Side-chain edits in a nanobody designed against YbeY

The target was the bacterial endoribonuclease YbeY.

Target sequence: MPLLINDSNIKIKSINKTLLKKTLIKTMEYLNIENRHIDITFINDSQMKMLNRKYAKKNISTDVLSFSVEGYDKELLGNIFISLNYAKKNTFNNSNSLVKEVKILCIHGILHLLGYDHSNKKSEKVMFDLQEKLYEKFR

Starting nanobody, numbered sequentially along the chain: QVQLQESGGGLVEAGGSLRLSCLGSGLTSSYLYLGWFRQAPGKEREFVASIIWLLDILNYADSVKGRFTISRDNAKNTVYLQMSSLKPEDTAVYYCAGADINEPGVWGQGTQVTVSS

All structures and binding outcomes below were computed rather than measured.

The first candidate changed Gly105 to Ala in the binder's CDR3 and showed better predicted binding than the starting design. Glycine had only grazed the target's Val69, Glu70 and Asp73, whereas alanine packed against Asp73 and Leu76. The added methyl group may have made a snugger fit in this setting. This candidate became the parent.

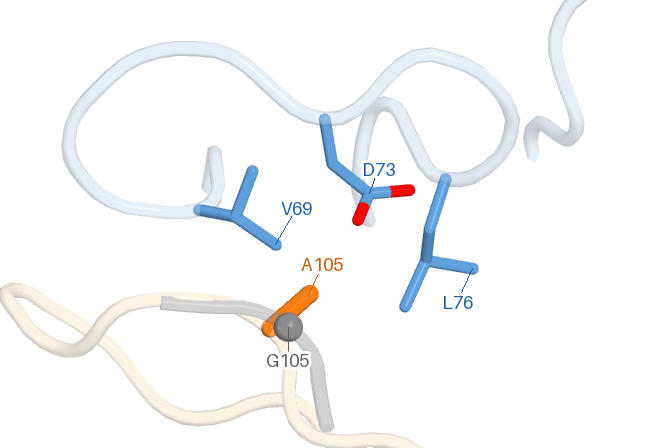
Gly105 to Ala is shown near target Val69, Asp73 and Leu76, with the old side chain gray, the new one orange and target residues blue. These views use one predicted model apiece and draw its polar contacts as dashes; a bond that most other predictions lack is treated as absent in the text.

Predicted affinity after Leu55 to Asp, in CDR2, stood far below that of the parent. Leucine had rested on the target's helical residues Gln47, Met50 and Leu51. Aspartate made only a hydrogen bond to Gln47, and the binder shifted its pose. A carboxylate was probably a poor cover for this largely nonpolar patch, and the edit was dropped.

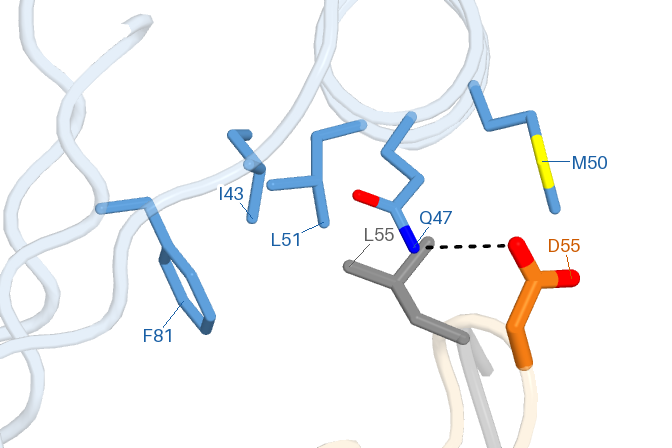
Leu55 to Asp is shown with target Gln47, Met50 and Leu51.

Introduced into CDR2, Ile52 to Asn severely compromised the computed affinity and was not kept. Isoleucine had packed on the target's Phe81, which asparagine scarcely reached. The binder's Leu32 also lost its packing on target Asn79 and Phe81. The aromatic ring seemed to need a hydrocarbon partner, which a small polar amide could not supply.

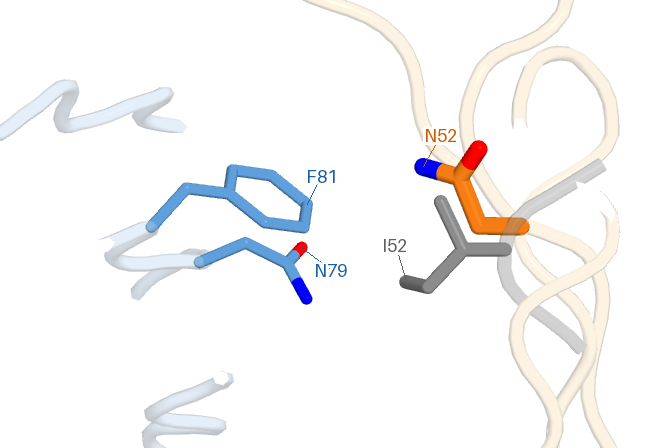
Ile52 to Asn is shown with target Asn79 and Phe81.

The candidate with Ser50 to Lys, also in CDR2, was predicted to engage the target less strongly than the parent did. Serine had made slight contact with the target's Asp39, while lysine formed a salt bridge with it and a hydrogen bond to Asn79. However, the binder's Tyr33 and Phe37 both lost contact with target His37. The long side chain may have disturbed its neighbors more than the salt bridge repaid, and serine stayed.

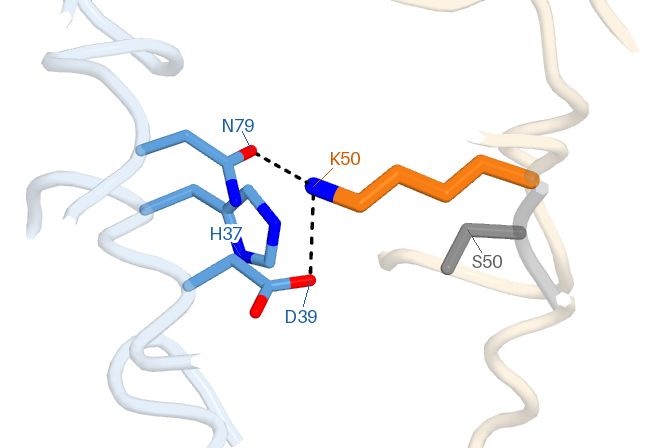
Ser50 to Lys is shown with target His37, Asp39 and Asn79.

In the computational screen, Asn59 to Thr in CDR2 was predicted to weaken binding greatly. Asparagine had packed on the target's Asn6. Threonine kept that contact, reached Leu4 and hydrogen-bonded to Asn6 and Asp39. Other contacts were exchanged, with the binder's Ser30, Leu32 and Tyr33 each losing one, but these changes did not readily explain so large a drop. The edit was discarded.

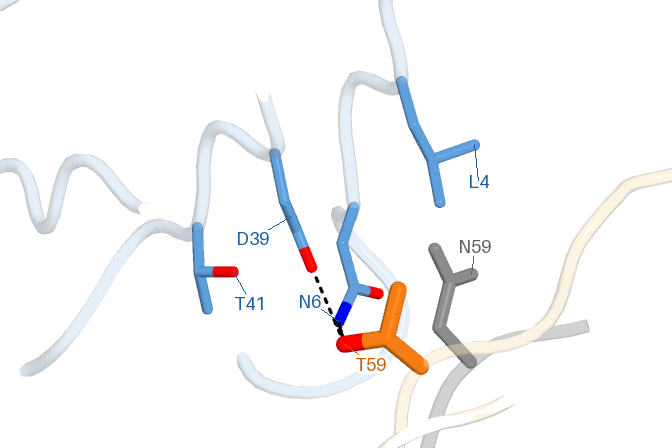
Asn59 to Thr is shown with target Leu4, Asn6 and Asp39.

The candidate combining Gly98 to Tyr and Pro104 to Tyr in CDR3 showed essentially unchanged predicted binding. Tyr98, like glycine, only brushed the target's Leu76, while Tyr104 packed on Glu70, which proline had grazed. Two aromatic rings thus added little contact, and neither was carried forward.

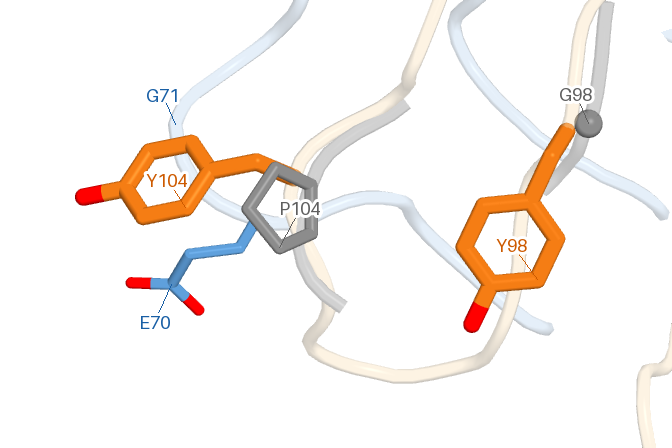
Pro104 to Tyr, made with Gly98 to Tyr, is shown near target Glu70 and Gly71.

Modelled affinity after Ile57 to Lys, in CDR2, fell far below that of the parent. Isoleucine had packed on the target's Asn9 and Thr41, but lysine held only Asn9, and the binder's adjacent Leu58 lost its backbone hydrogen bond to target Ser8. A compact, branched side chain probably seated this segment better, so isoleucine remained.

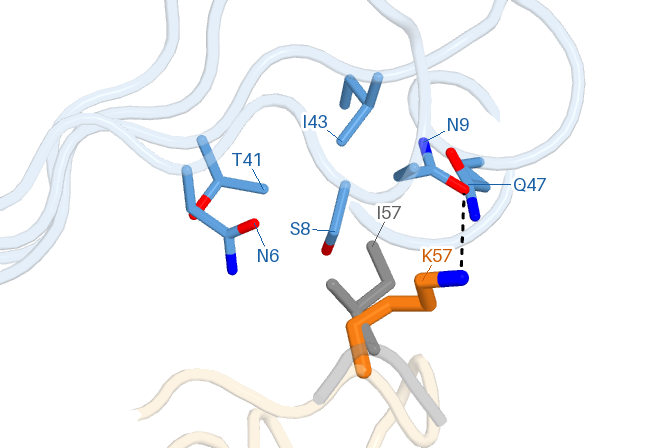
Ile57 to Lys is shown with target Ser8, Asn9 and Thr41.

Placed in the binder, Ile52 to Thr gave a reduced predicted affinity and was set aside. Threonine still packed on the target's Phe81, although the binder's Leu32 again lost target Asn79. The penalty was milder than with asparagine, suggesting that threonine's branch and methyl group preserved part of isoleucine's nonpolar fit.

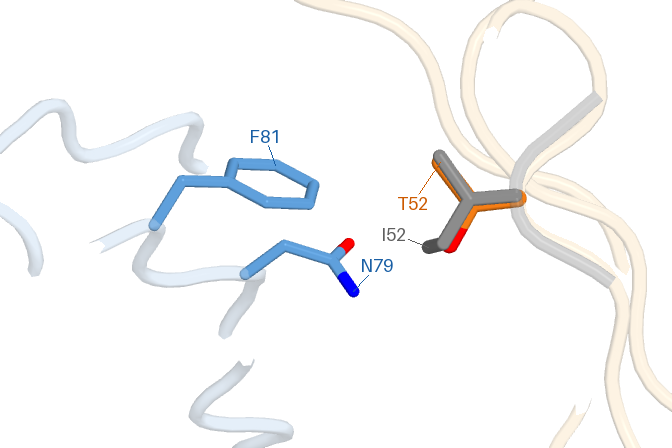
Ile52 to Thr is shown with target Asn79 and Phe81.

The candidate carrying Tyr33 to Trp in CDR1 and Pro104 to Arg in CDR3 was predicted to engage the target more strongly than the parent did. Tyrosine had hydrogen-bonded to the target's His37 and packed on Asn79. Tryptophan bonded to Asp39 instead, kept Asn79 and extended its larger ring to Leu76. Arginine packed on target Glu70 without forming a salt bridge. Either edit could have supplied the gain, and both passed into the new parent.

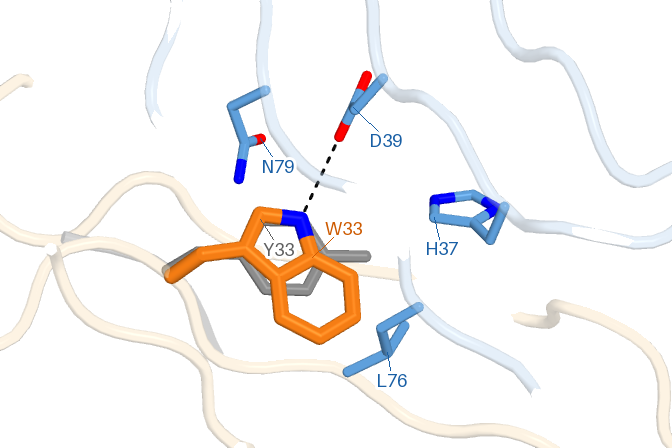
Tyr33 to Trp is shown with target His37, Asp39, Leu76 and Asn79.

Asn59 to Trp together with Arg104 to Tyr was predicted to weaken binding. In this parent, Asn59 packed on the target's Leu4 and Asn6 and hydrogen-bonded to Asp39. Tryptophan added packing on Ser8 but gave up that bond, while position 104 moved from target Glu70 to Gly71. The loss could not be assigned to either edit alone, and both were dropped.

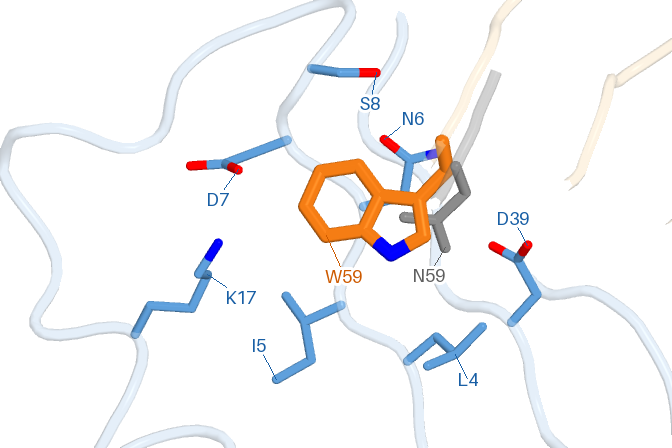
Asn59 to Trp is shown with target Leu4, Asn6, Ser8 and Asp39.

The Leu58 to Thr candidate showed about the same computed binding as the parent. This CDR2 residue had made backbone hydrogen bonds to the target's Asn6 and Ser8, and threonine retained the one to Asn6. Because the contact ran through the main chain, the side chain probably mattered little. Leucine was kept.

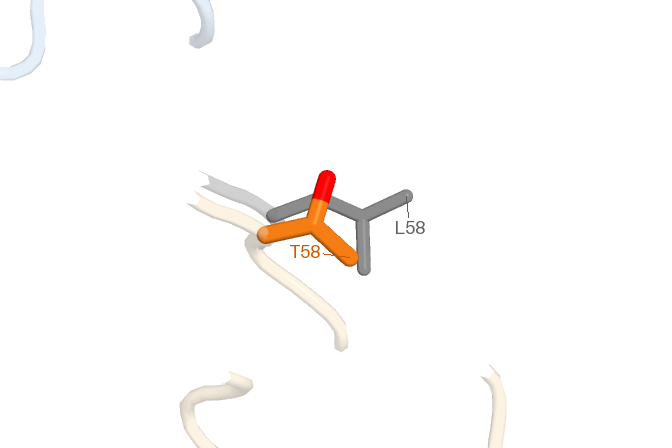
Leu58 to Thr is shown, with no target residue close enough to be drawn.

Predicted affinity after Ala99 to Tyr, in CDR3, stood above that of the parent. Alanine had lain just within reach of the target's Val69 and Leu76. Tyrosine packed on Val69 and hydrogen-bonded to the backbone of Phe67 and Asn79, as well as to the Asn79 side chain. It apparently filled unused space while finding partners for its hydroxyl, outweighing the lost contacts of binder Ser30 with target Tyr55 and binder Leu32 with target Asn79. This candidate became the parent.

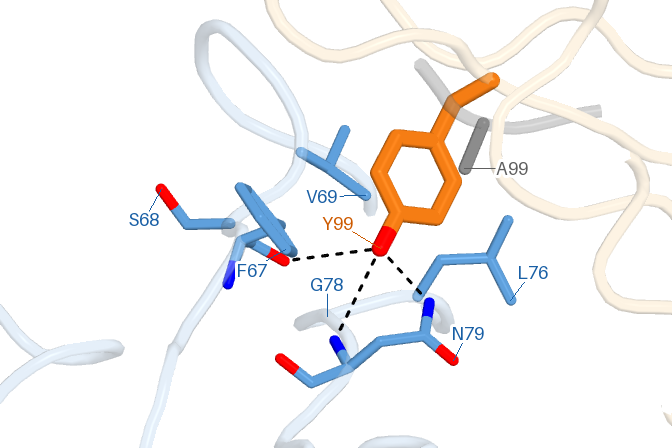
Ala99 to Tyr is shown with target Phe67, Val69 and Asn79.

Introduced together, Ile52 to Lys and the CDR3 edit Ile101 to Thr compromised the modelled affinity. Lysine kept isoleucine's packing on the target's Thr41 and Phe81 and added a salt bridge to Asp39, while threonine kept the contacts with Tyr55 and Phe67. However, the binder's Trp33, Leu58 and Tyr99 each lost an interaction. Both edits brought polar groups near aromatic rings, which may have been costly, though their effects were not separated. Neither was kept.

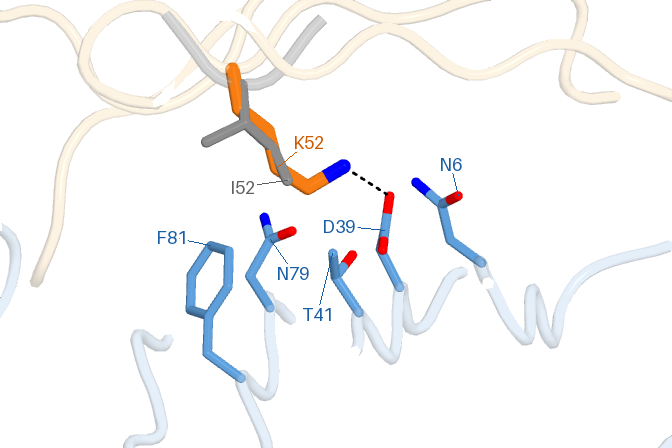
Ile52 to Lys is shown with target Asp39, Thr41 and Phe81.

The Ile57 to Tyr candidate was predicted to hold the target less strongly than the parent did. Tyrosine retained the target's Asn9 and Thr41, reached Ile43 and Gln47, and hydrogen-bonded to Gln47. Meanwhile, binder Leu54 lost target Leu51, binder Leu55 lost target Met50, and binder Phe37 lost target His37. The bulky ring may have eased CDR2 away from the helix, and isoleucine again remained.

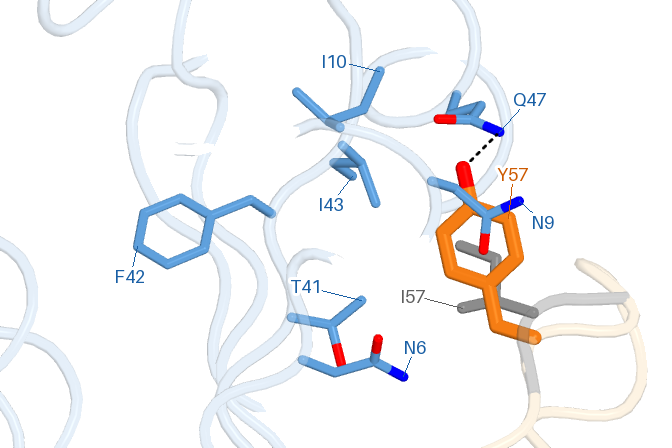
Ile57 to Tyr is shown with target Asn9, Thr41, Ile43 and Gln47.

In the screen, Leu32 to Phe in CDR1 with Leu58 to Arg was predicted to leave binding about unchanged. Phenylalanine kept leucine's packing on the target's Tyr55, Phe67 and Phe81 and added Asn79. Arginine kept the backbone bond to Asn6 but not to Ser8, and binder Leu54 lost target Leu51. Small gains and losses may have cancelled, and the parent was retained.

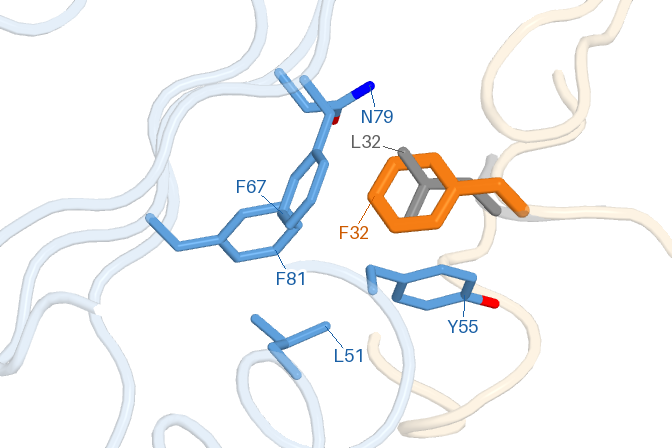
Leu32 to Phe is shown with target Tyr55, Phe67, Asn79 and Phe81.

The candidate returning Ala105 to Gly showed essentially unchanged predicted binding. Alanine's packing on the target's Asp73 gave way to glancing contacts, while the binder's Tyr99 gained packing on target Asn79. The methyl group's earlier benefit therefore seemed to depend on its surroundings, which now included Trp33, Tyr99 and Arg104 in the binder. Alanine was kept.

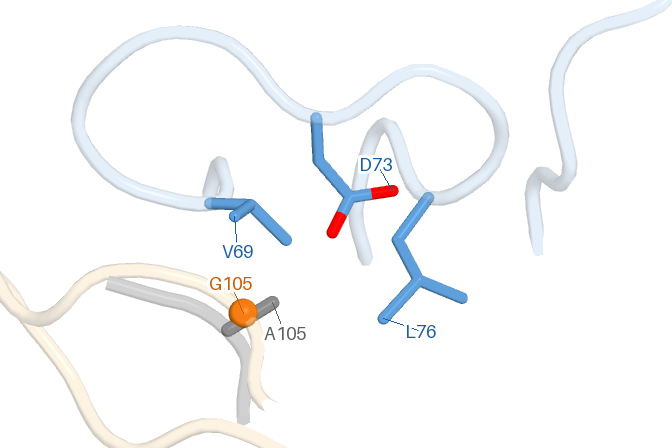
Ala105 to Gly is shown with target Val69, Asp73 and Leu76.

The best design overall carried Tyr33 to Trp, Ala99 to Tyr, Pro104 to Arg and Gly105 to Ala. It was predicted to bind far better than the starting nanobody, with a confidently modelled interface.

Final sequence: QVQLQESGGGLVEAGGSLRLSCLGSGLTSSYLWLGWFRQAPGKEREFVASIIWLLDILNYADSVKGRFTISRDNAKNTVYLQMSSLKPEDTAVYYCAGYDINERAVWGQGTQVTVSS

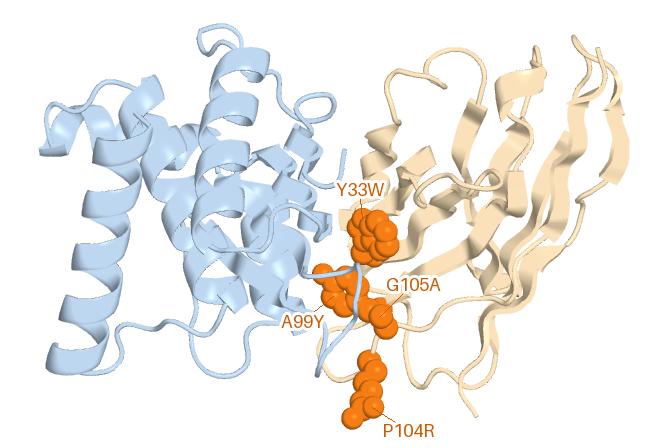
The final complex is shown with the target pale blue, the binder pale orange and the side chains that differ from the start as orange spheres.

Against YbeY, the predictions favor a broad nonpolar contact with a few well-placed hydrogen bonds. The binder's Leu32, Ile52 and Ile101 cover the target's aromatic Tyr55, Phe67 and Phe81, while its Leu54 and Leu55 cover the helix around Met50 and Leu51. Its Ile57 suits target Asn9 and Thr41, and its framework residues Phe37, Phe47 and Trp107, which were never varied, extend the contact to target Leu4, His37 and Leu76. The favored additions are a tyrosine at 99, bonding to target Phe67 and Asn79, and the pairing of Trp33 with Arg104. Binder position 58 appears tolerant, and 105 accepts alanine or glycine in the final setting.

The predictions disfavor polar or charged replacements at binder positions 52, 55 and 57, a bulky ring at 57, and departures from Ser50 or Asn59 of the kinds tried. Neither candidate that reached target Asp39 with a lysine improved, so a new salt bridge or hydrogen bond should be weighed against the packing it may disturb.